# Changing a minibinder against a Sutterellaceae UTRA domain-containing protein

The target is a UTRA domain-containing protein from Sutterellaceae.

Target sequence: MSSTHKRVVQGTQECVVDHALAKRLECERYLRFLRFSNVRTNPTDNGKPVVWTAVYVNAAYSRLPDLARLNPLVLLSTLIEKEYGEKCLEVVQKISAVPLPAEAAMYLDAQVGSPCLRILRHYMGIKRNILEISESYHPGDRYALTMNMRANR

Starting binder: MEDLTFTLQLTADGRLIITDEEGEELELKLDSDLTSAEQAVPTDMPDDVKEAIARHLKRELGITVTPVPN

Here is the predicted structure of the unmutated complex.
């Protein structure tokens, strides 16, 4: 049994960041990405889907979608480093509660618009260049965060 | 001042369930816009811990919490 969730990749598209996408991804307009999505499933729970992710990688990483499909348990950052020599040195993330978008709901067997956690991640290399942006959608009841804080008592 | 660890789980019907290391729960009901929340049921969490959680949720998730005193 593995605690690692298997990535199942759905389609790949080239995209150029327009105004709406720039706002959603919190990045510059006109960047060129390869976009693909994936769902990860829980093998110990009859393959139940647990998270859907839209991935945007630098368009220069032309082999990455195929590598991701062929290596479903290998992190994308590892594939990028091995194939293109670019090491991820920083991940910046933002977490929010949002309505589950229709595309994610379809792969997650979950209701469109239901509350979900969205995690936006920027993966950056040595010059703070963007290697990958991902937005992951976790439907309700399928994910828990561990958080630390300071309190006066 | 102490470092506190908790888990946070969002339910499909729009509740945030925060559990401390002792197992004590704070349950918050999110508004329809998912940007604010209020305590849904009584809790034994001390007010200062609830305040720290409220600040953390605002900073990390952008959720404004209106806690009800115990």
């Amino acid at each position: 049994m593995s605690s690692t969730h298997k990535r199942v990749v759905q389609g790949t598209q080239e995209c150029v960041v327009d105004h709406a996408l720039a706002k959603r991804l919190e990045c510059e307009r006109y960047l060129r990405f390869l976009r693909f999505s994936n769902v990860r499933t829980n093998p110990t729970d009859n393959g139940k889907p647990v998270v859907w992710t839209a991935v945007y990688v630098n368009a220069a990483y032309s082999r990455l979608p195929d590598l991701a499909r062929l290596n479903p348990l290998v992190l994308l950052s590892t594939l990028i480093e091995k194939e293109y020599g670019e090491k991820c040195l920083e991940v910046v993330q933002k977490i929010s509660a949002v309505p589950l978008p229709a595309e994610a709901a379809m792969y997650l067997d979950a209701q469109v618009g239901s509350p979900c956690l969205r995690i936006l991640r920027h993966y950056m290399g040595i010059k703070r260049n963007i290697l990958e942006i991902s937005e992951s959608y976790h439907p309700g009841d399928r994910y828990a965060l561990t958080m630390n804080m300071r309190a006066n008592r | 001042m102490e470092d506190l660890t908790f888990t946070l789980q969002l339910t499909a019907d729009g509740r945030l369930i925060i559990t401390d290391e002792e197992g004590e729960e704070l349950e918050l009901k999110l508004d329809s816009d998912l940007t604010s929340a209020e305590q849904a049921v009584p809790t034994d969490m001390p007010d200062d811990v609830k305040e720290a959680i409220a600040r953390h949720l605002k900073r990390e998730l952008g959720i404004t919490v209106t806690p009800v005193p115990n």

All structures and binding outcomes here are computed predictions, and none has been tested by experiment.

## The binder's opening strands and their turn

Judge the binder's Asp13 to Ala change: does predicted binding drop?

Result: No, it holds about steady. Asp13 sits in the turn between the first two strands and only grazes the target's Pro115, as does the alanine. The binder's Ala12 stops resting on target Gly140, at little apparent cost. The charge seems dispensable, and the starting design stays.

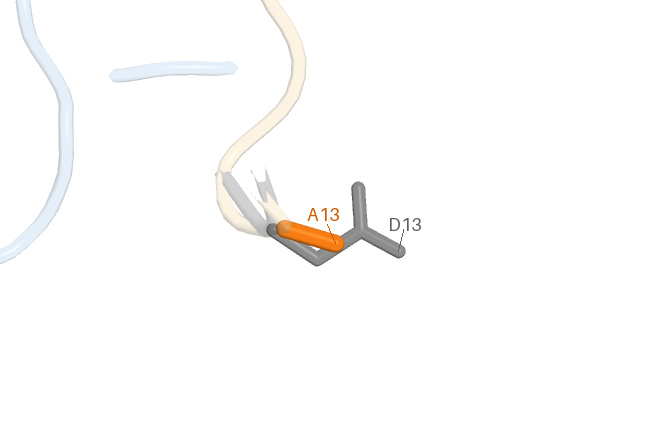
Asp13 to Ala, with no target residue near enough to draw; close-ups show the old side chain in gray, the new in orange and target residues in blue. Throughout, dashed lines are the polar contacts of just the one model drawn; some don't hold up in repeat predictions, and the text doesn't count them.

Would Thr5 to Pro, in the binder's first strand, tighten or loosen the grip?

Result: Loosen it, the prediction says. Thr5 hydrogen-bonds to the target's Asn148, while proline merely brushes Met147 and Asn148. The binder's Asp48 and Val49 also lose touch with target Arg153. Proline has no backbone NH and a restricted shape, so it probably distorts a strand that pairs with the target backbone to backbone. Thr5 stays.

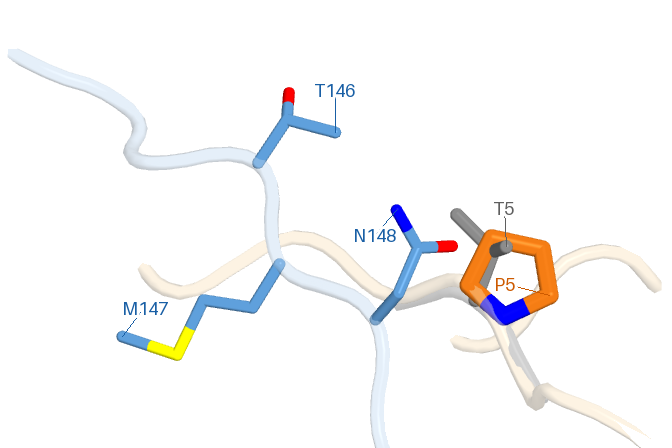
Thr5 to Pro, beside target Thr146, Met147 and Asn148.

Should Leu8 to Gly, further along that strand, be avoided?

Result: Yes, predicted binding drops sharply, and no reliable bound structure emerges. Leu8 makes a backbone hydrogen bond with the target's Leu145 and lays its side chain against Met147. Glycine removes that nonpolar cover and makes the strand more flexible, either of which could explain the loss. Leu8 stays.

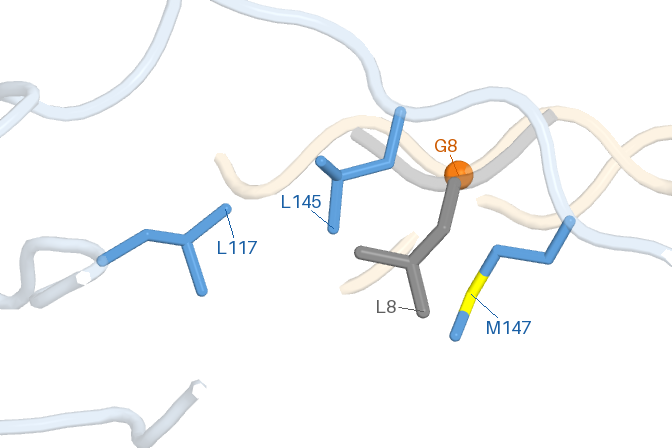
Leu8 to Gly, overlaid on the earlier pose with target Leu117, Leu145 and Met147.

How does Gly14 to Pro, at the start of the binder's second strand, alter the interaction?

Result: The predicted interaction is greatly diminished, with no convincing placement on the target. Gly14 hardly reaches target Pro115, so its contacts don't explain this. Glycine can adopt backbone angles that proline cannot, and the neighbouring turn may need them. The change is dropped.

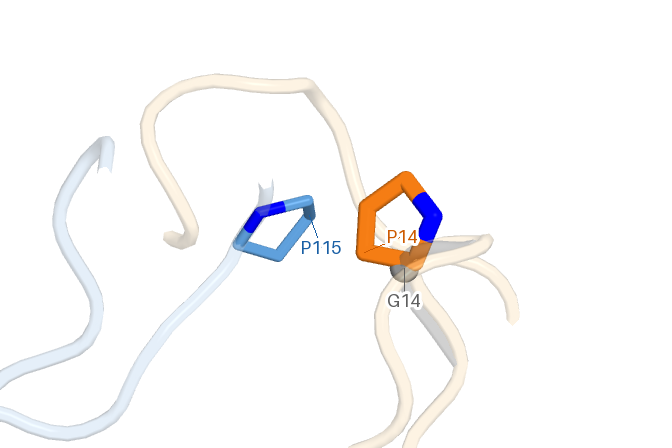
Gly14 to Pro, overlaid on the earlier pose near target Pro115.

## Where the binder's helix and strand meet the target

Judge a step combining Leu4 to Glu and Leu8 to Ala in the first strand with His56 to Val in the helix: does binding drop?

Result: Yes, it is predicted to fall steeply, leaving no dependable pose. Beforehand, Leu4 lies against the target's Met149 and Ala151, Leu8 against Met147, and His56 against both methionines. Adding a charge while shrinking side chains plausibly spoils this nonpolar patch, though no single change can be blamed. None is kept.

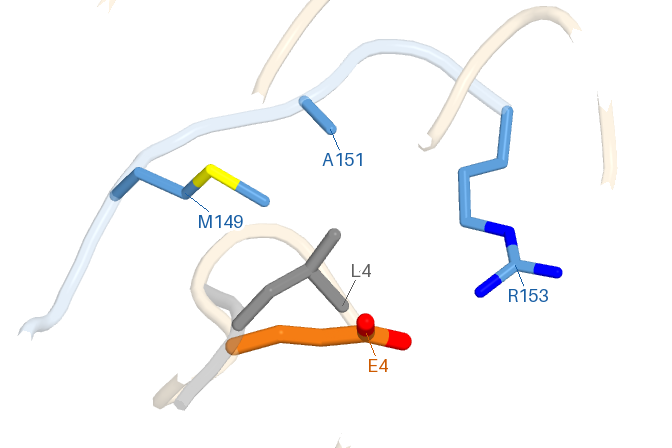
Leu4 to Glu, overlaid on the earlier pose with target Met149, Ala151 and Arg153.

Would Leu61 to Met, in the binder's helix, tighten or loosen the grip?

Result: Tighten it, according to the prediction. Both side chains rest on the target's Ile95. Elsewhere, the binder's Leu8 gains contact with target Leu117, while its Val49 leaves target Arg153. Methionine is still hydrophobic but longer and more flexible, which may let the surfaces settle together more closely. Met61 is carried forward in the best design so far.

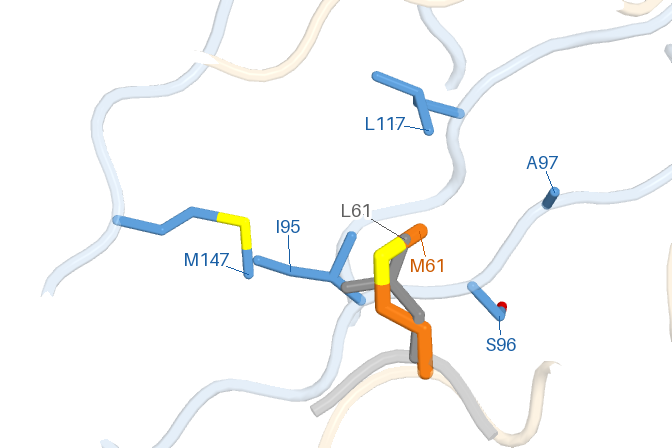
Leu61 to Met, among target Ile95, Ser96, Ala97, Leu117 and Met147.

Should the combination of Asp3 to Leu and Phe6 to Ala in the first strand with His56 to Thr in the helix be avoided?

Result: No, it boosts predicted binding. Leu3 leans on the target's Arg150, replacing the aspartate's salt bridge. Ala6 keeps the backbone hydrogen bond to Met147 but gives up the ring's packing against Met147 and Met149, both of which Thr56 still touches.

Around them, the binder's Ile18 now reaches target Met147, its Arg55 hydrogen-bonds to the backbone of target Arg150, and its Thr5 loses the bond to Asn148. Smaller side chains may let the binder sit closer, but the credit belongs to the set. All three changes join the best design so far.

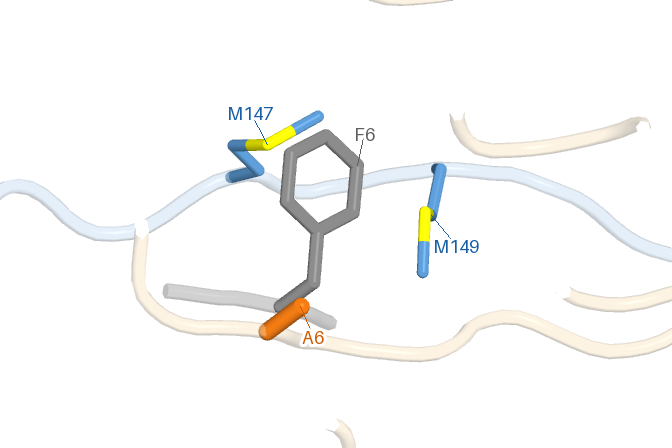
Phe6 to Ala, facing target Met147 and Met149.

## The binder's loops

How does combining Gln9 to Leu in the first strand with the loop changes Ala12 to Lys and Leu34 to Phe alter the interaction?

Result: It leaves the predicted interaction essentially unaltered. Binder position 9 trades contact with the target's Ala144 for Asp141. Lys12 preserves alanine's contact with Gly140 and backbone hydrogen bond to Asp141, and also lies against that aspartate. Phe34 covers target Ala97, Val98, Pro99 and Pro115, just as leucine does. The extra bulk brings no net gain, and the set is left behind.

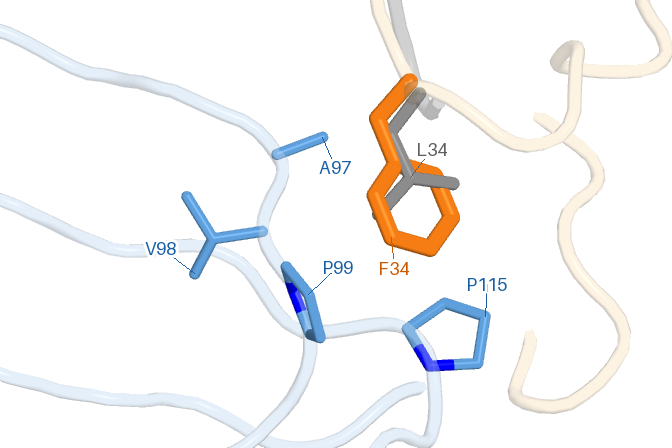
Leu34 to Phe, against target Ala97, Val98, Pro99 and Pro115.

Judge Leu34 to Tyr on its own: does binding drop?

Result: No, the prediction is roughly level. Tyrosine occupies the same target patch as leucine, while the binder's Asp48 loses its packing against target Arg153. This proline-rich surface seems to accept either an aliphatic side chain or a large aromatic ring, with no evident reward for the hydroxyl. Leu34 stays.

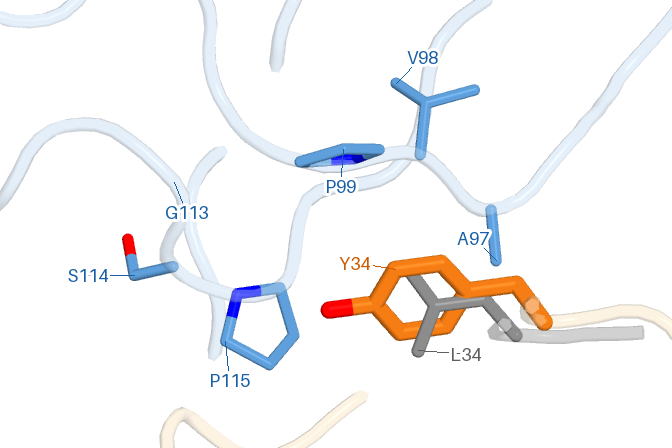
Leu34 to Tyr, with target Ala97, Val98, Pro99, Gly113, Ser114 and Pro115.

Would Ala12 to Lys alone tighten or loosen the grip?

Result: Neither, in all likelihood, going by the prediction. Lysine again keeps the contact with target Gly140 and the backbone bond to Asp141, and the binder's Met1 picks up target Asn152. Despite their opposite charges, Lys12 only packs against Asp141 and forms no salt bridge. The backbone is probably what matters here, and Ala12 stays.

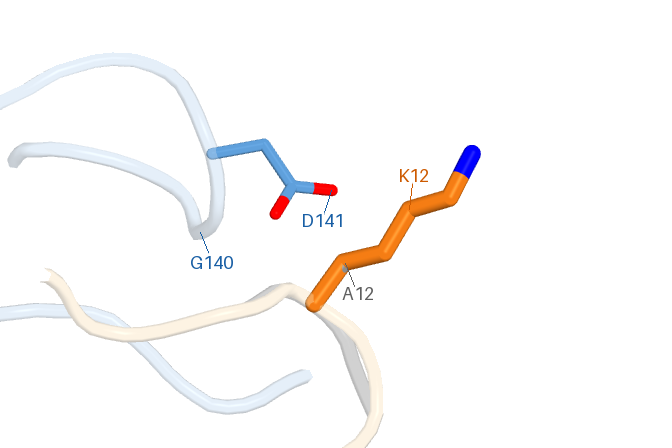
Ala12 to Lys, next to target Gly140 and Asp141.

## Along the paired strands

Should Leu8 to Ile and Leu10 to Arg in the binder's first strand, together with Ile18 to Met in its second, be avoided?

Result: Yes, predicted binding falls heavily, and the complex can't be modelled with confidence. In the best design so far, Leu8 and Ile18 both touch the target's Met147, while Leu10 nestles against Pro115, Cys116 and Leu117. A charged arginine in that nonpolar spot is a natural suspect, but the reshaped side chains at 8 and 18 could also contribute. All are discarded.

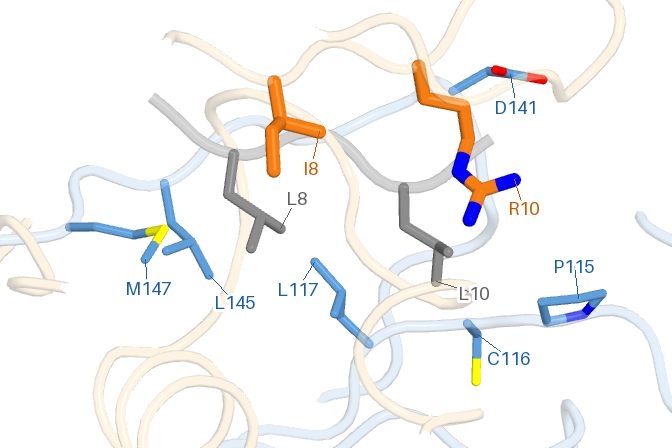
Leu8 to Ile and Leu10 to Arg, overlaid on the earlier pose with target Pro115, Cys116, Leu117, Asp141, Leu145 and Met147.

How does Met1 to Glu, at the binder's N terminus, alter the interaction?

Result: The predicted interaction stays much the same. Either side chain lies against the target's Arg150, and glutamate makes no salt bridge with it. A chain end is often mobile and exposed to water, which may be why the charge earns nothing. Met1 stays.

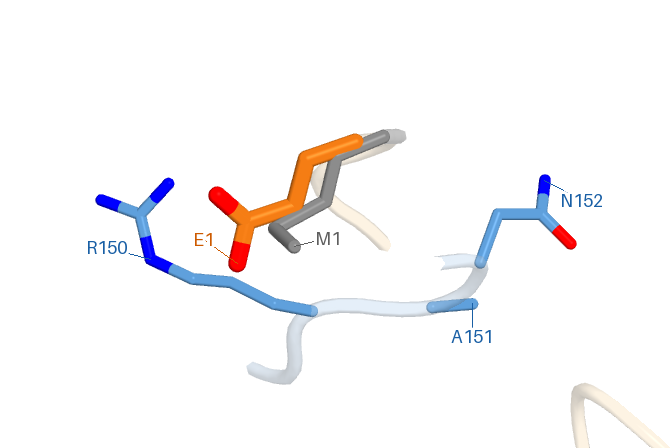
Met1 to Glu, near target Arg150, Ala151 and Asn152.

Judge Leu3 to Thr and Thr7 to Phe in the first strand, plus Gly14 to Asn in the second: does binding drop?

Result: Yes, by a wide margin in the prediction, and no trustworthy pose remains. Of the original residues, only Leu3 has a substantial contact, with the target's Arg150. Thr7 just skims target Leu145, and Gly14 skims Pro115. The earlier proline result suggests that position 14 is sensitive, but this step cannot separate the causes. Nothing is carried forward.

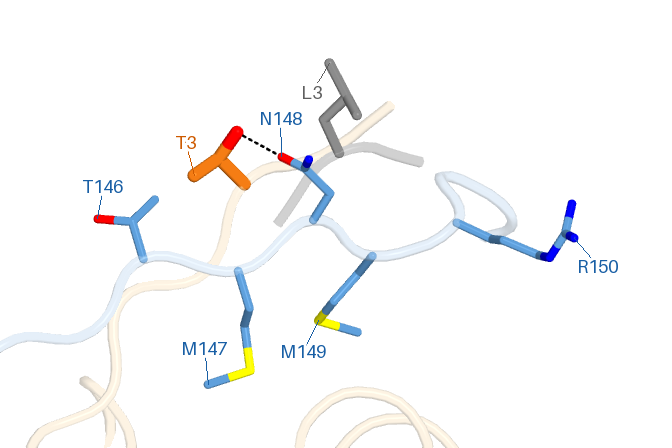
Leu3 to Thr, alongside the target strand from Thr146 to Arg150.

Would Leu4 to Glu and Leu10 to Tyr in the first strand, with Leu34 to His in its loop, tighten or loosen the grip?

Result: Loosen it considerably, as modelled. Glu4 keeps the backbone bond to the target's Met149 but loses leucine's packing on Ala151. Tyr10 still touches Pro115 and Leu117 and reaches Ala97, but loses Cys116 and the backbone bond to Asp141. His34 touches Ala97 and bonds to its backbone, leaving Val98, Pro99 and Pro115.

The binder's Ala12 also loses its bond to target Asp141. New contacts, including a hydrogen bond from binder Glu60 to target Gln93, don't compensate. Together, these more polar side chains seem to unseat the end of the strand, so the leucines stay.

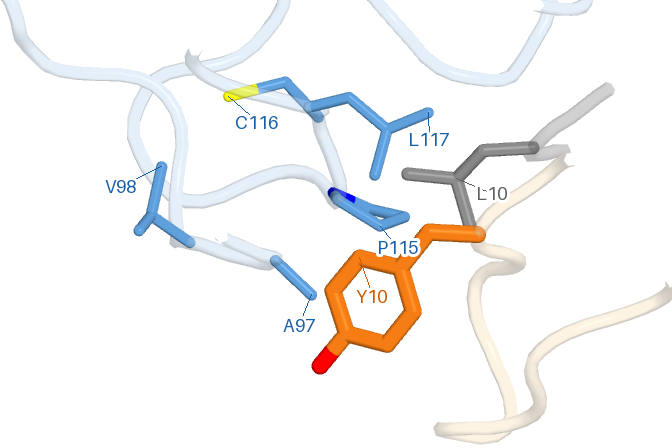
Leu10 to Tyr, among target Ala97, Val98, Pro115, Cys116 and Leu117.

## Beside the paired strands

Should Ile18 to Thr in the binder's second strand, with Asp48 to Glu and Glu60 to Asn in its helix, be avoided?

Result: Yes, predicted binding plunges, and the binder finds no convincing position. Before the changes, Ile18 touches the target's Met147, Asp48 forms a salt bridge with Arg153, and Glu60 is only at the fringe of Ile95 and Asn148. Threonine may weaken the nonpolar core, or the longer glutamate may misplace the salt bridge. Neither idea is tested separately, and the set is dropped.

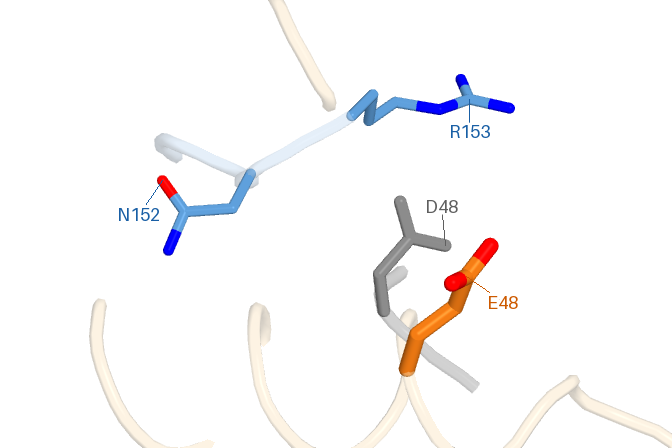
Asp48 to Glu, overlaid on the earlier pose with target Asn152 and Arg153.

How does Leu34 to Gly, in the binder's loop, alter the interaction?

Result: The predicted interaction is severely diminished, with no reliable bound structure. Glycine has no side chain to cover the target's Ala97, Val98, Pro99 and Pro115, and may also loosen the loop. Since phenylalanine and tyrosine are tolerated, the position appears to need nonpolar bulk more than an exact shape. Leu34 stays.

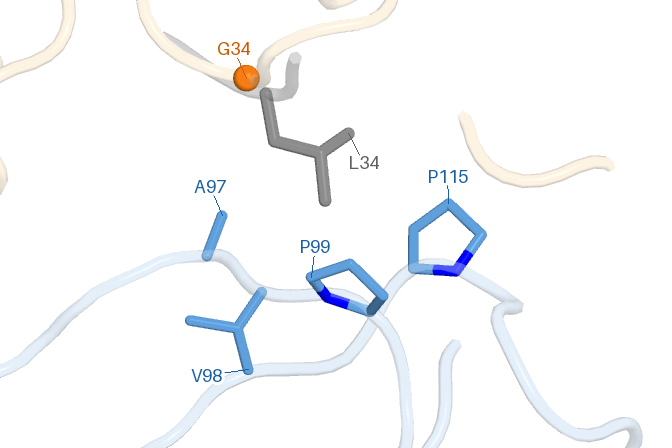
Leu34 to Gly, overlaid on the earlier pose with target Ala97, Val98, Pro99 and Pro115.

## What the target wants

The best design overall carries Asp3 to Leu, Phe6 to Ala, His56 to Thr and Leu61 to Met. Its interface is modelled with confidence, and it is predicted to bind better than the starting design.

Final binder: MELLTATLQLTADGRLIITDEEGEELELKLDSDLTSAEQAVPTDMPDDVKEAIARTLKREMGITVTPVPN

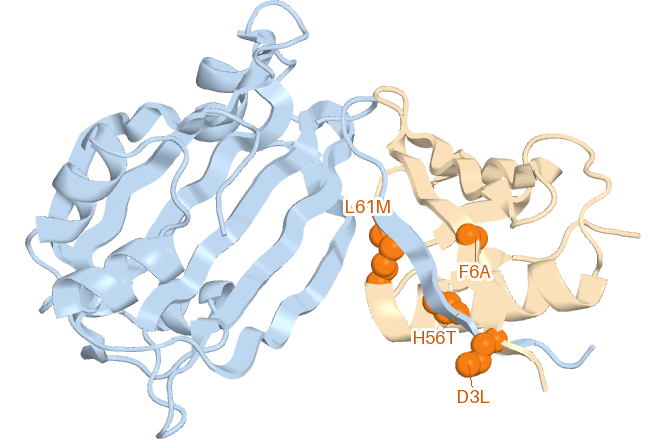
The final complex, with the target in pale blue, the binder in pale orange and the side chains that differ from the start as orange spheres.

The predictions favor a binder that extends the target's sheet. Binder positions 2, 4, 6, 8 and 10 make backbone hydrogen bonds to target Ala151, Met149, Met147, Leu145 and Asp141 respectively, with position 12 also holding Asp141.

Around that spine, they favor nonpolar packing: Leu8 and Ile18 on target Met147, Leu4 on Ala151, Leu10 on Pro115 through Leu117, and Met61 on Ile95. Binder position 34 takes leucine, phenylalanine or tyrosine. The smaller Ala6 and Thr56 do well by the target's methionines when introduced together with Leu3. At the rim, binder Asp48 pairs with target Arg153 and binder Arg55 with the backbone of Arg150, while the changes tried at binder positions 1, 12 and 13 make little difference.

The predictions argue against proline at binder position 5 or 14, and glycine at 8 or 34. Charged or more polar replacements at 4, 10 and 18 also look risky, though that evidence comes only from combined changes.